The target is a Fur family transcriptional regulator from Sulfobacillus.

Target sequence: MMAAHEELLQTALRERGLRVTPDRLHVFRLLEASPLPLSIPALVEEIHDTGMNQTTVYRILELFTAMGVVHPVLIGHGSVGYELIPPFRHHHHHLVCIGCNEVIDLYNCQLEHRLDEIVKPYQYKILYHDIEIHGLCPKCQAKEAEDPGPSAH

Starting binder sequence: GERLSIRENPRVAREAYRLLRGRGFSDADVDRILDARTVDEAKARIRELVDANGKDERTYAEAVGLVMIMNRRAVAAQ

Computed backbone of the complex, before any changes:
Amino acid sequence: MMAAHEELLQTALRERGLRVTPDRLHVFRLLEASPLPLSIPALVEEIHDTGMNQTTVYRILELFTAMGVVHPVLIGHGSVGYELIPPFRHHHHHLVCIGCNEVIDLYNCQLEHRLDEIVKPYQYKILYHDIEIHGLCPKCQAKEAEDPGPSAH
Amino acid sequence: GERLSIRENPRVAREAYRLLRGRGFSDADVDRILDARTVDEAKARIRELVDANGKDERTYAEAVGLVMIMNRRAVAAQ
Repeated sequence: MMAAHEELLQTALRERGLRVTPDRLHVFRLLEASPLPLSIPALVEEIHDTGMNQTTVYRILELFTAMGVVHPVLIGHGSVGYELIPPFRHHHHHLVCIGCNEVIDLYNCQLEHRLDEIVKPYQYKILYHDIEIHGLCPKCQAKEAEDPGPSAH
Repeated sequence: GERLSIRENPRVAREAYRLLRGRGFSDADVDRILDARTVDEAKARIRELVDANGKDERTYAEAVGLVMIMNRRAVAAQ
């Protein structure tokens, strides 16, 4: 199961004329094993015993971003994290708070079914989808409720 | 490449300033980055600023990531 998405990465690398290296596979596996986006510091910490230096991690992330394997996201405290995107994951549904940048994974199988029905009249074959919903978490909603709007009389 | 739209959304632009300043870029640096016409142009400006100021590859990667994130938000809001 993990090997199936890794085979997609290997194919994508070879199609670009790039070598499949242990370092590239290792970074991919760290991202694949994580249910949430990983920050650069978290990725760097995970490589401490691998012989891979920090600069290599950054270059691999840049390569994977250019290839469409990952994309950057904001995570709590304004840090930049990275996550796999389809087809390197089956699907990707996130809630993002615009107030504090918290990211929550959505696990909703009914959405998959609804999307299939919506696109059927257009005769598209769905290969993957990527949905990101921007809103306000309960904490940031509470802050907005304290907005001085009542003083605008 | 991809068009840079960050300045077209004042809320997104303000957040881009805050986040890039948090990575050690001056207001003038952020102006240079956000005045780029495309994402690729912005990346090139970030490379120049990082190299000129002796910043490391982590700062480069994070700044590029922030620009891509903010541009994605600006485009989605249109």

All structures and binding effects described here are computed predictions, not experimental measurements.

Trial 1 makes the replacement G65A in the binder's fourth helix, where Gly65 only grazes the target's Pro72 and Val80. In silico, G65A should not appreciably alter affinity for the target. The added methyl group rests against both residues, apparently for too little gain to matter, and the starting design is kept.

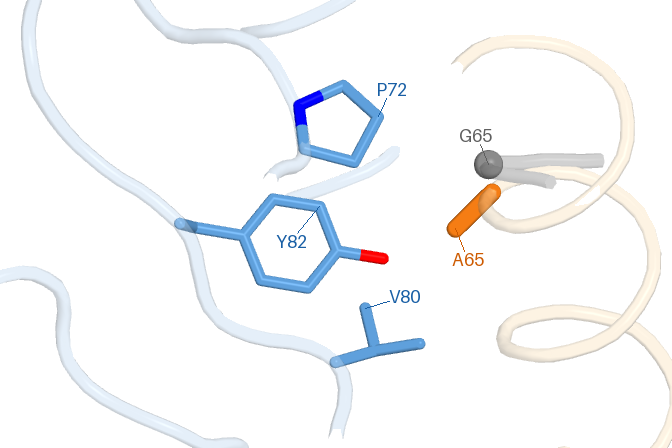
G65A beside target Pro72, Val80 and Tyr82, with the old side chain in gray, the new one in orange and target residues in blue. Throughout, dashed lines are the polar contacts of just the one model drawn; the text counts only contacts that most of the models share.

Trial 2, E62Y, changes a binder glutamate that lightly touches target Ile40, Pro41 and Val80. With E62Y, the predicted affinity of the binder falls sharply. No reliable bound arrangement emerges, so we can only guess that the ring is too bulky or that the glutamate matters more than its contacts suggest.

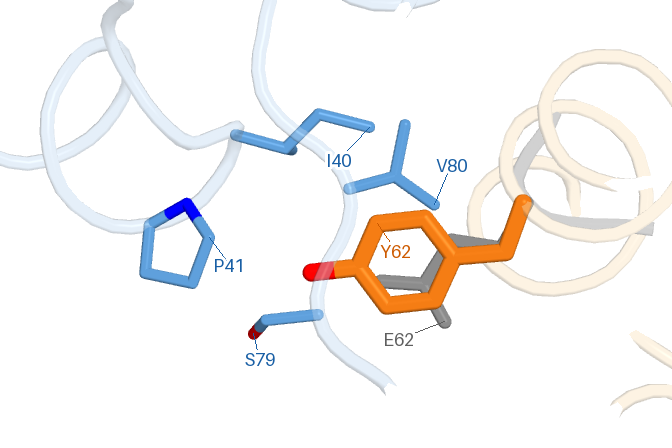
E62Y with target Ile40, Pro41, Ser79 and Val80.

Trial 3 is M70L/R72I. Binder Met70 lies against target Leu74, while Arg72 leans on target His71 and hydrogen-bonds to the backbone of Pro72. M70L/R72I is expected to weaken binding greatly. The variant's placement is uncertain. An isoleucine side chain cannot donate that hydrogen bond, but either replacement could contribute to the loss.

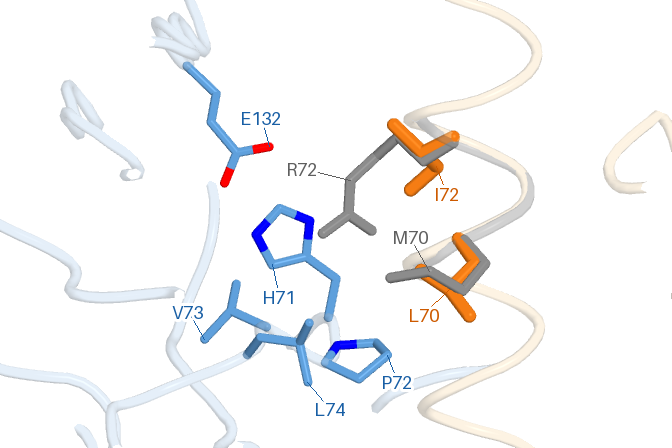
M70L/R72I laid onto the earlier design's pose, near target His71, Pro72, Val73 and Leu74.

Trial 4 is Y60M/E62G. Binder Tyr60 grazes the target's Glu62, and the binder's own Glu62 brushes target Ile40, Pro41 and Val80. In silico, the pair should lower affinity severely. The complex is too uncertain for contacts to be read. Glycine's flexibility may destabilize the helix, though its effect is not isolated here.

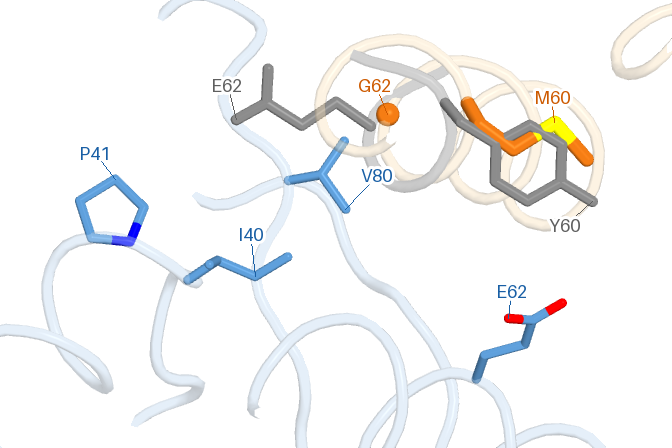
Y60M/E62G with target Ile40, Pro41, Glu62 and Val80.

Trial 5, I69A, shortens a binder side chain that sits on target Pro72, Val73, Leu74 and Val80. With I69A, modelled affinity stays about where it was. Alanine keeps all but Val80, while binder Leu19 gains contact with target Gly78, and binder Ala61 with target Tyr58. These gains may offset the loss, but the replacement is not carried forward.

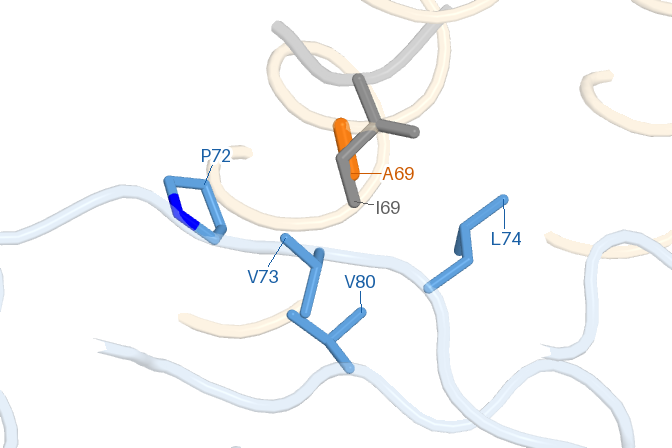
I69A against target Pro72, Val73, Leu74 and Val80.

Trial 6, L19F/L66Y, replaces two binder leucines: Leu19 of the first helix, which meets target Leu74, and Leu66, which meets target Val80. L19F/L66Y is expected to weaken binding. The binder has no dependable placement, perhaps because one or both rigid rings fit poorly where leucine sat.

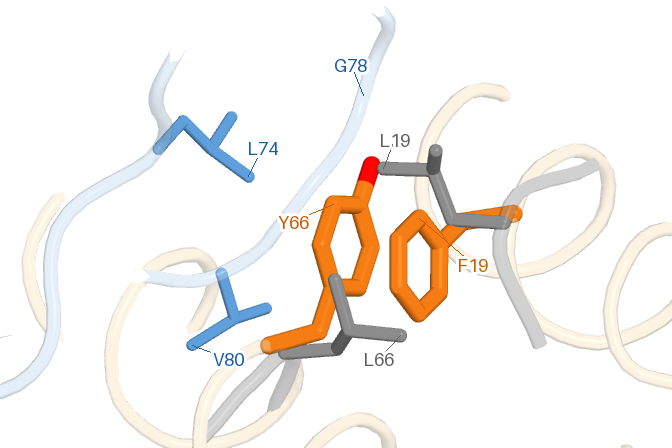
L19F/L66Y near target Leu74, Gly78 and Val80.

Trial 7 is E57W/G65W. Binder Glu57 rests on target Tyr58, and Gly65 skims target Pro72 and Val80. In silico, the two tryptophans should lower affinity drastically. No trustworthy complex results. Since a methyl group at position 65 already reaches the target, an indole there plausibly crowds it, though E57W may share the blame.

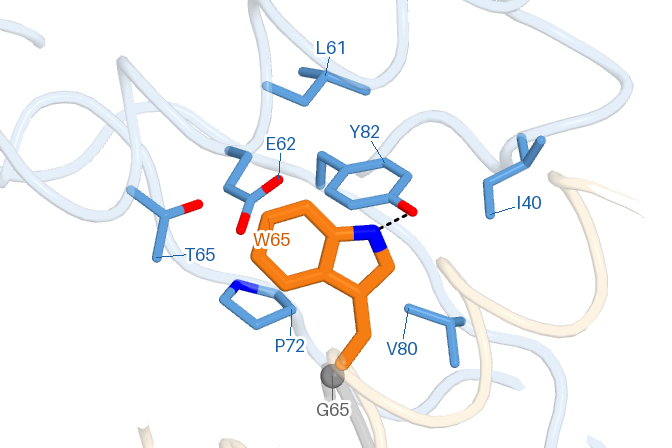
G65W among target Ile40, Leu61, Thr65, Pro72, Val80 and Tyr82.

Trial 8, R58F, replaces a binder arginine lying against target Pro41 and Tyr58. With R58F, the predicted affinity for the target rises. Phe58 settles onto target Ile40 and Pro41, a nonpolar patch that probably suits an aromatic ring better than a flexible, charged chain. This variant becomes the best design so far.

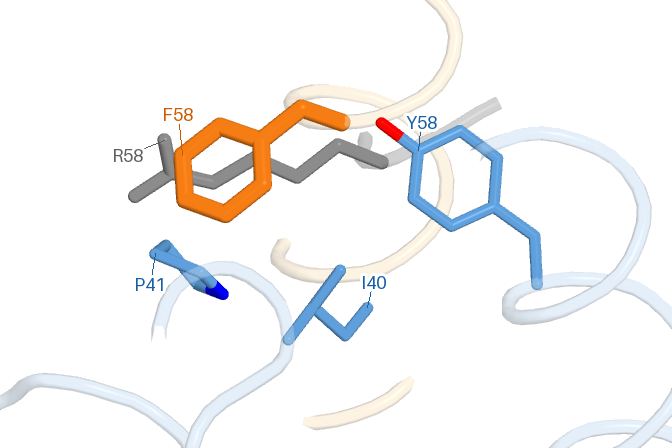
R58F with target Ile40, Pro41 and Tyr58.

Trial 9 makes L66H on that new background, changing the binder leucine that touches target Val80. L66H is expected to leave binding essentially as is. Histidine keeps that contact and adds a hydrogen bond to the backbone of target Gly78, which may only repay the cost of pulling a polar group from water. Leu66 stays.

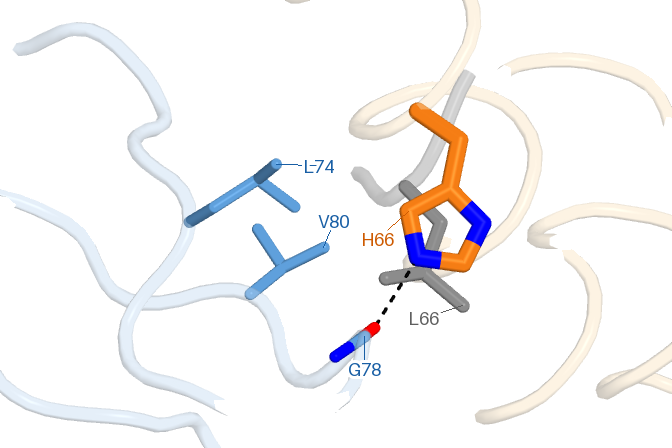
L66H beside target Leu74, Gly78 and Val80.

Trial 10 is F58S/R73Y. Binder Phe58 covers target Ile40 and Pro41, while Arg73 at this stage just brushes target Leu74 and Asn101. In silico, F58S/R73Y should lower affinity. Tyr73 lies against target Asn101 and Val103 and hydrogen-bonds to the Asn101 backbone, but Ser58 merely grazes target Tyr58. Binder Ala61 gains contact with that tyrosine, and binder Glu62 loses target Val80. Giving up the phenyl ring probably outweighs the gains.

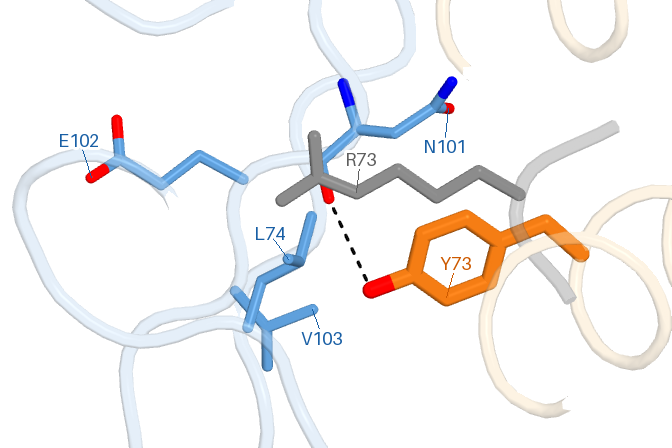
R73Y with target Leu74, Asn101, Glu102 and Val103.

Trial 11, R72N, changes only the binder arginine that engages target His71 and the Pro72 backbone. With R72N, computed affinity falls steeply. Asn72 makes no lasting contact with the target. Asparagine can donate hydrogen bonds, but it is probably too short to deliver one here.

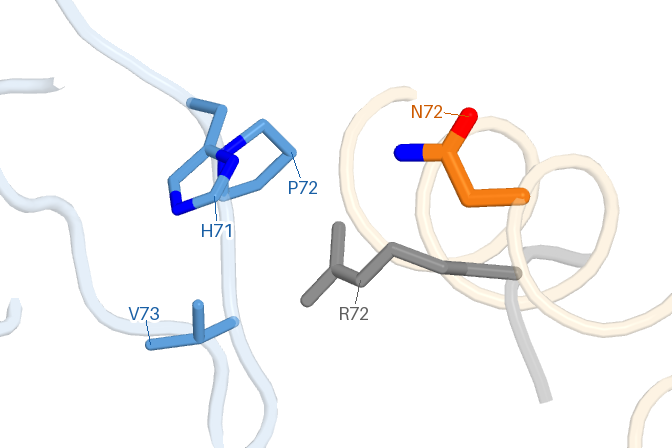
R72N near target His71, Pro72 and Val73.

Trial 12, M70I, replaces the binder methionine resting on target Leu74. M70I is expected to weaken binding. Ile70 has no steady hold on the target. Both residues are hydrophobic, so the likely difference is shape: methionine's long, unbranched chain reaches farther.

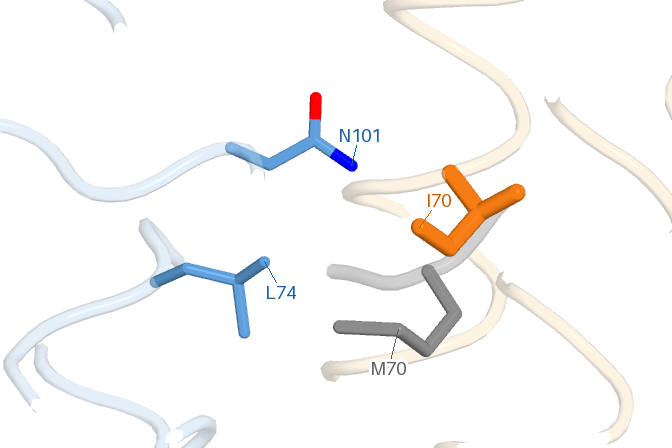
M70I with target Leu74 and Asn101.

Trial 13 is R11S/R73V. Binder Arg11, in the first helix, has no persistent target contact, and Arg73 skims target Leu74 and Asn101. In silico, this pair should leave affinity about the same. Neither new residue engages the target steadily, suggesting there was little to lose, and the pair is not adopted.

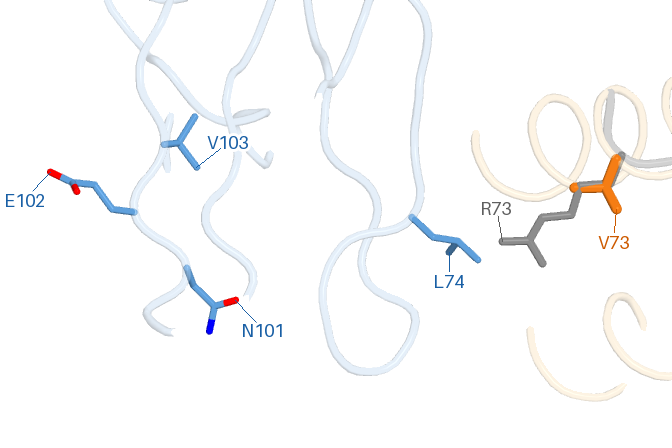
R73V near target Leu74, Asn101, Glu102 and Val103.

Trial 14, E62I, returns to binder Glu62, which lies against target Val80 in the best design so far. With E62I, predicted affinity drops a long way. Isoleucine also lies against Val80, so the contacts do not explain the result.

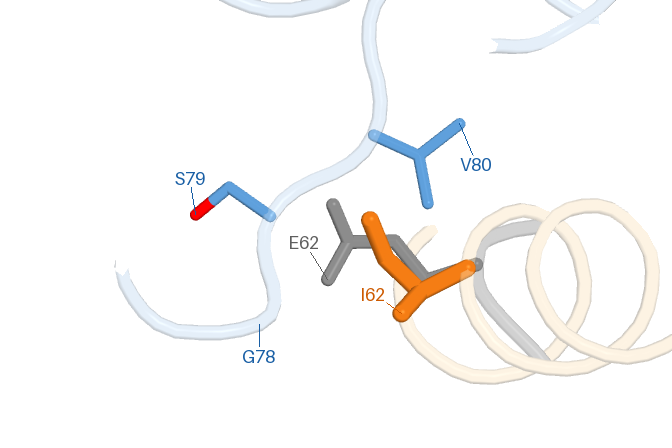
E62I beside target Gly78, Ser79 and Val80.

Trial 15 is G65A/R73Y. Binder Gly65 lightly touches target Pro72 and Val80, as Arg73 does target Leu74 and Asn101. G65A/R73Y is expected to improve binding. Ala65 nestles against Pro72 and Val80, while Tyr73 only grazes Leu74, without its contacts from trial 10. Snugger packing may help, but G65A alone made little difference in the starting design, so neither replacement can take sole credit. Both join Phe58 in the best design so far.

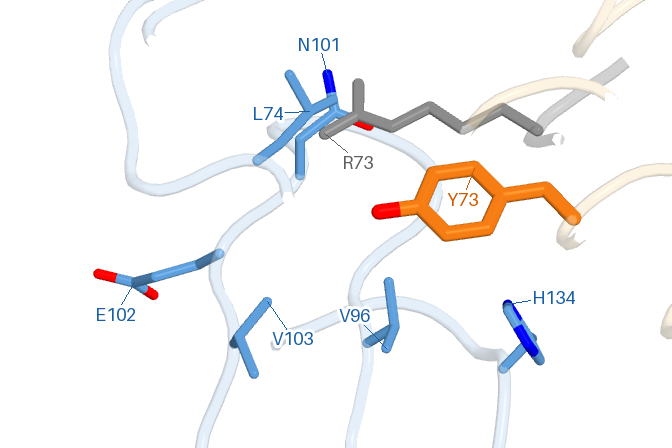
R73Y among target Leu74, Val96, Asn101, Val103 and His134.

Trial 16, A61M, lengthens a binder residue that scarcely reaches target Ile40 and Tyr82. In silico, A61M should raise affinity for the target. Met61 fits against target Ile40, Tyr58 and Glu62, probably filling space that alanine left empty. That seems to outweigh a new close approach between two negative charges, binder Glu57 and target Glu62. Met61 is carried forward.

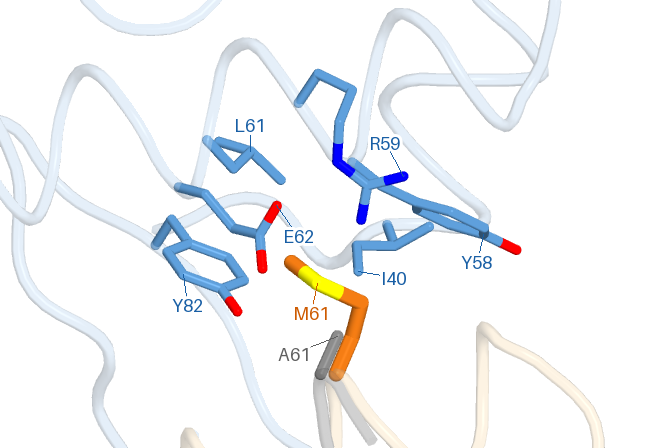
A61M with target Ile40, Tyr58, Glu62 and Tyr82.

Trial 17, F58I, exchanges the binder's ring on target Ile40 and Pro41 for a smaller, branched side chain. With F58I, modelled affinity falls. Ile58 only brushes target Gln54 and Tyr58, and binder Ile69 loses its contact with target Val80. Hydrophobicity alone seems insufficient here without the ring's reach and flat face.

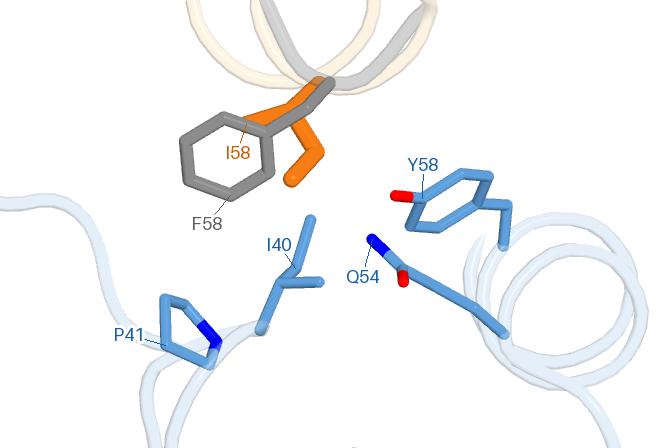
F58I near target Ile40, Pro41, Gln54 and Tyr58.

Trial 18, R11Q, removes the charge of binder Arg11, which has no stable partner on the target. R11Q is expected to leave binding much as it is. Glutamine finds no partner either, as fits a position outside the interface, and Arg11 is retained.

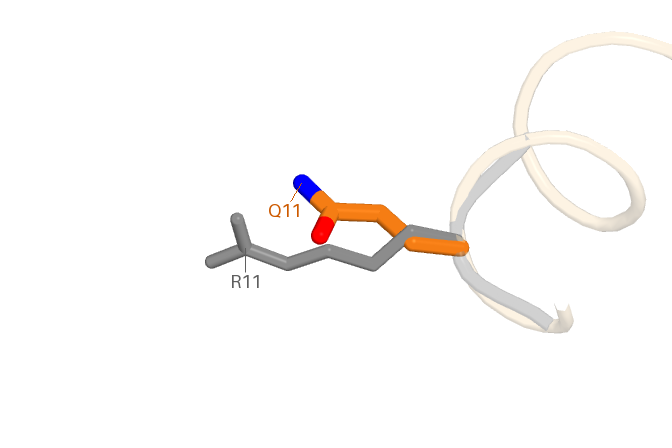
R11Q with the old binder laid onto the new pose and no target residue near enough to draw.

Trial 19, A65Q, enlarges the binder alanine seated on target Pro72 and Val80. In silico, A65Q should lower affinity greatly. The binder can no longer be placed with confidence. The helix probably runs so close to the target here that glycine or alanine fits but glutamine does not.

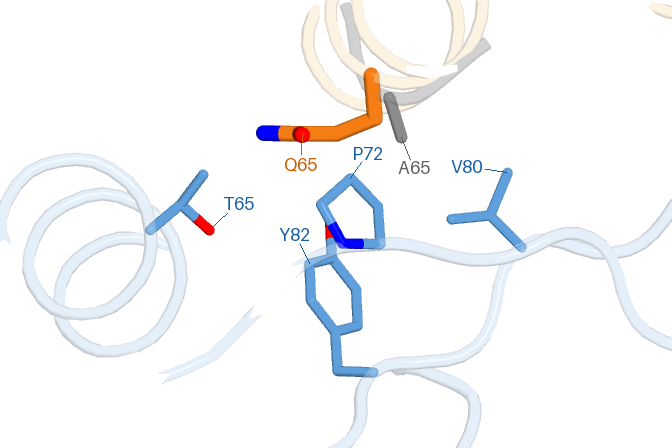
A65Q with target Thr65, Pro72, Val80 and Tyr82.

The best design overall comes from trial 16 and carries R58F/A61M/G65A/R73Y. It is predicted to bind far better than the starting design, and its interface is modelled with confidence.

Final binder sequence: GERLSIRENPRVAREAYRLLRGRGFSDADVDRILDARTVDEAKARIRELVDANGKDEFTYMEAVALVMIMNRYAVAAQ

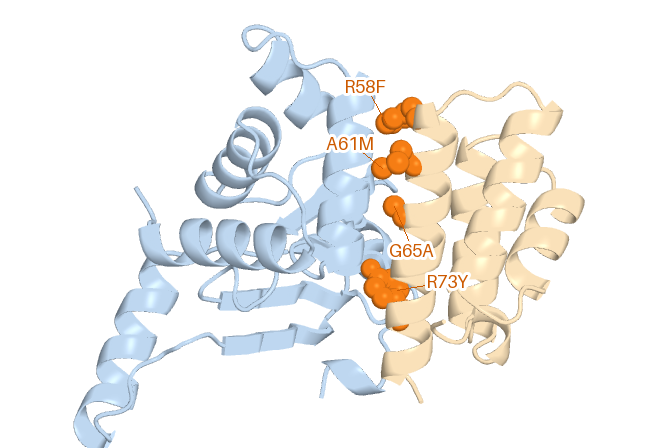
The whole final complex, with the target in pale blue, the binder in pale orange and the side chains that differ from the start as orange spheres.

The predictions favor a binder whose fourth helix spans two largely nonpolar regions of the target. Against the target's helices, they favor phenylalanine at binder position 58 to cover Ile40 and Pro41, and a long, flexible methionine at 61 to reach Ile40, Tyr58 and Glu62. Nearby, binder Glu57 forms a salt bridge with target Arg59 in the final model.

Against the target's strands, they favor a very small residue at binder position 65, facing Pro72 and Val80, methionine at 70 to reach Leu74, and arginine at 72 to engage His71 and the Pro72 backbone. Binder Tyr73 is favored together with Ala65, and binder Glu62 is best kept, although the reason is unclear. There is more latitude at binder positions 66 and 69, which tolerate histidine and alanine respectively, and at position 11.

The predictions argue against bulk at binder position 65, shorter side chains at 58, 70 or 72, tyrosine or isoleucine at 62, and aromatic rings at 19 and 66 together.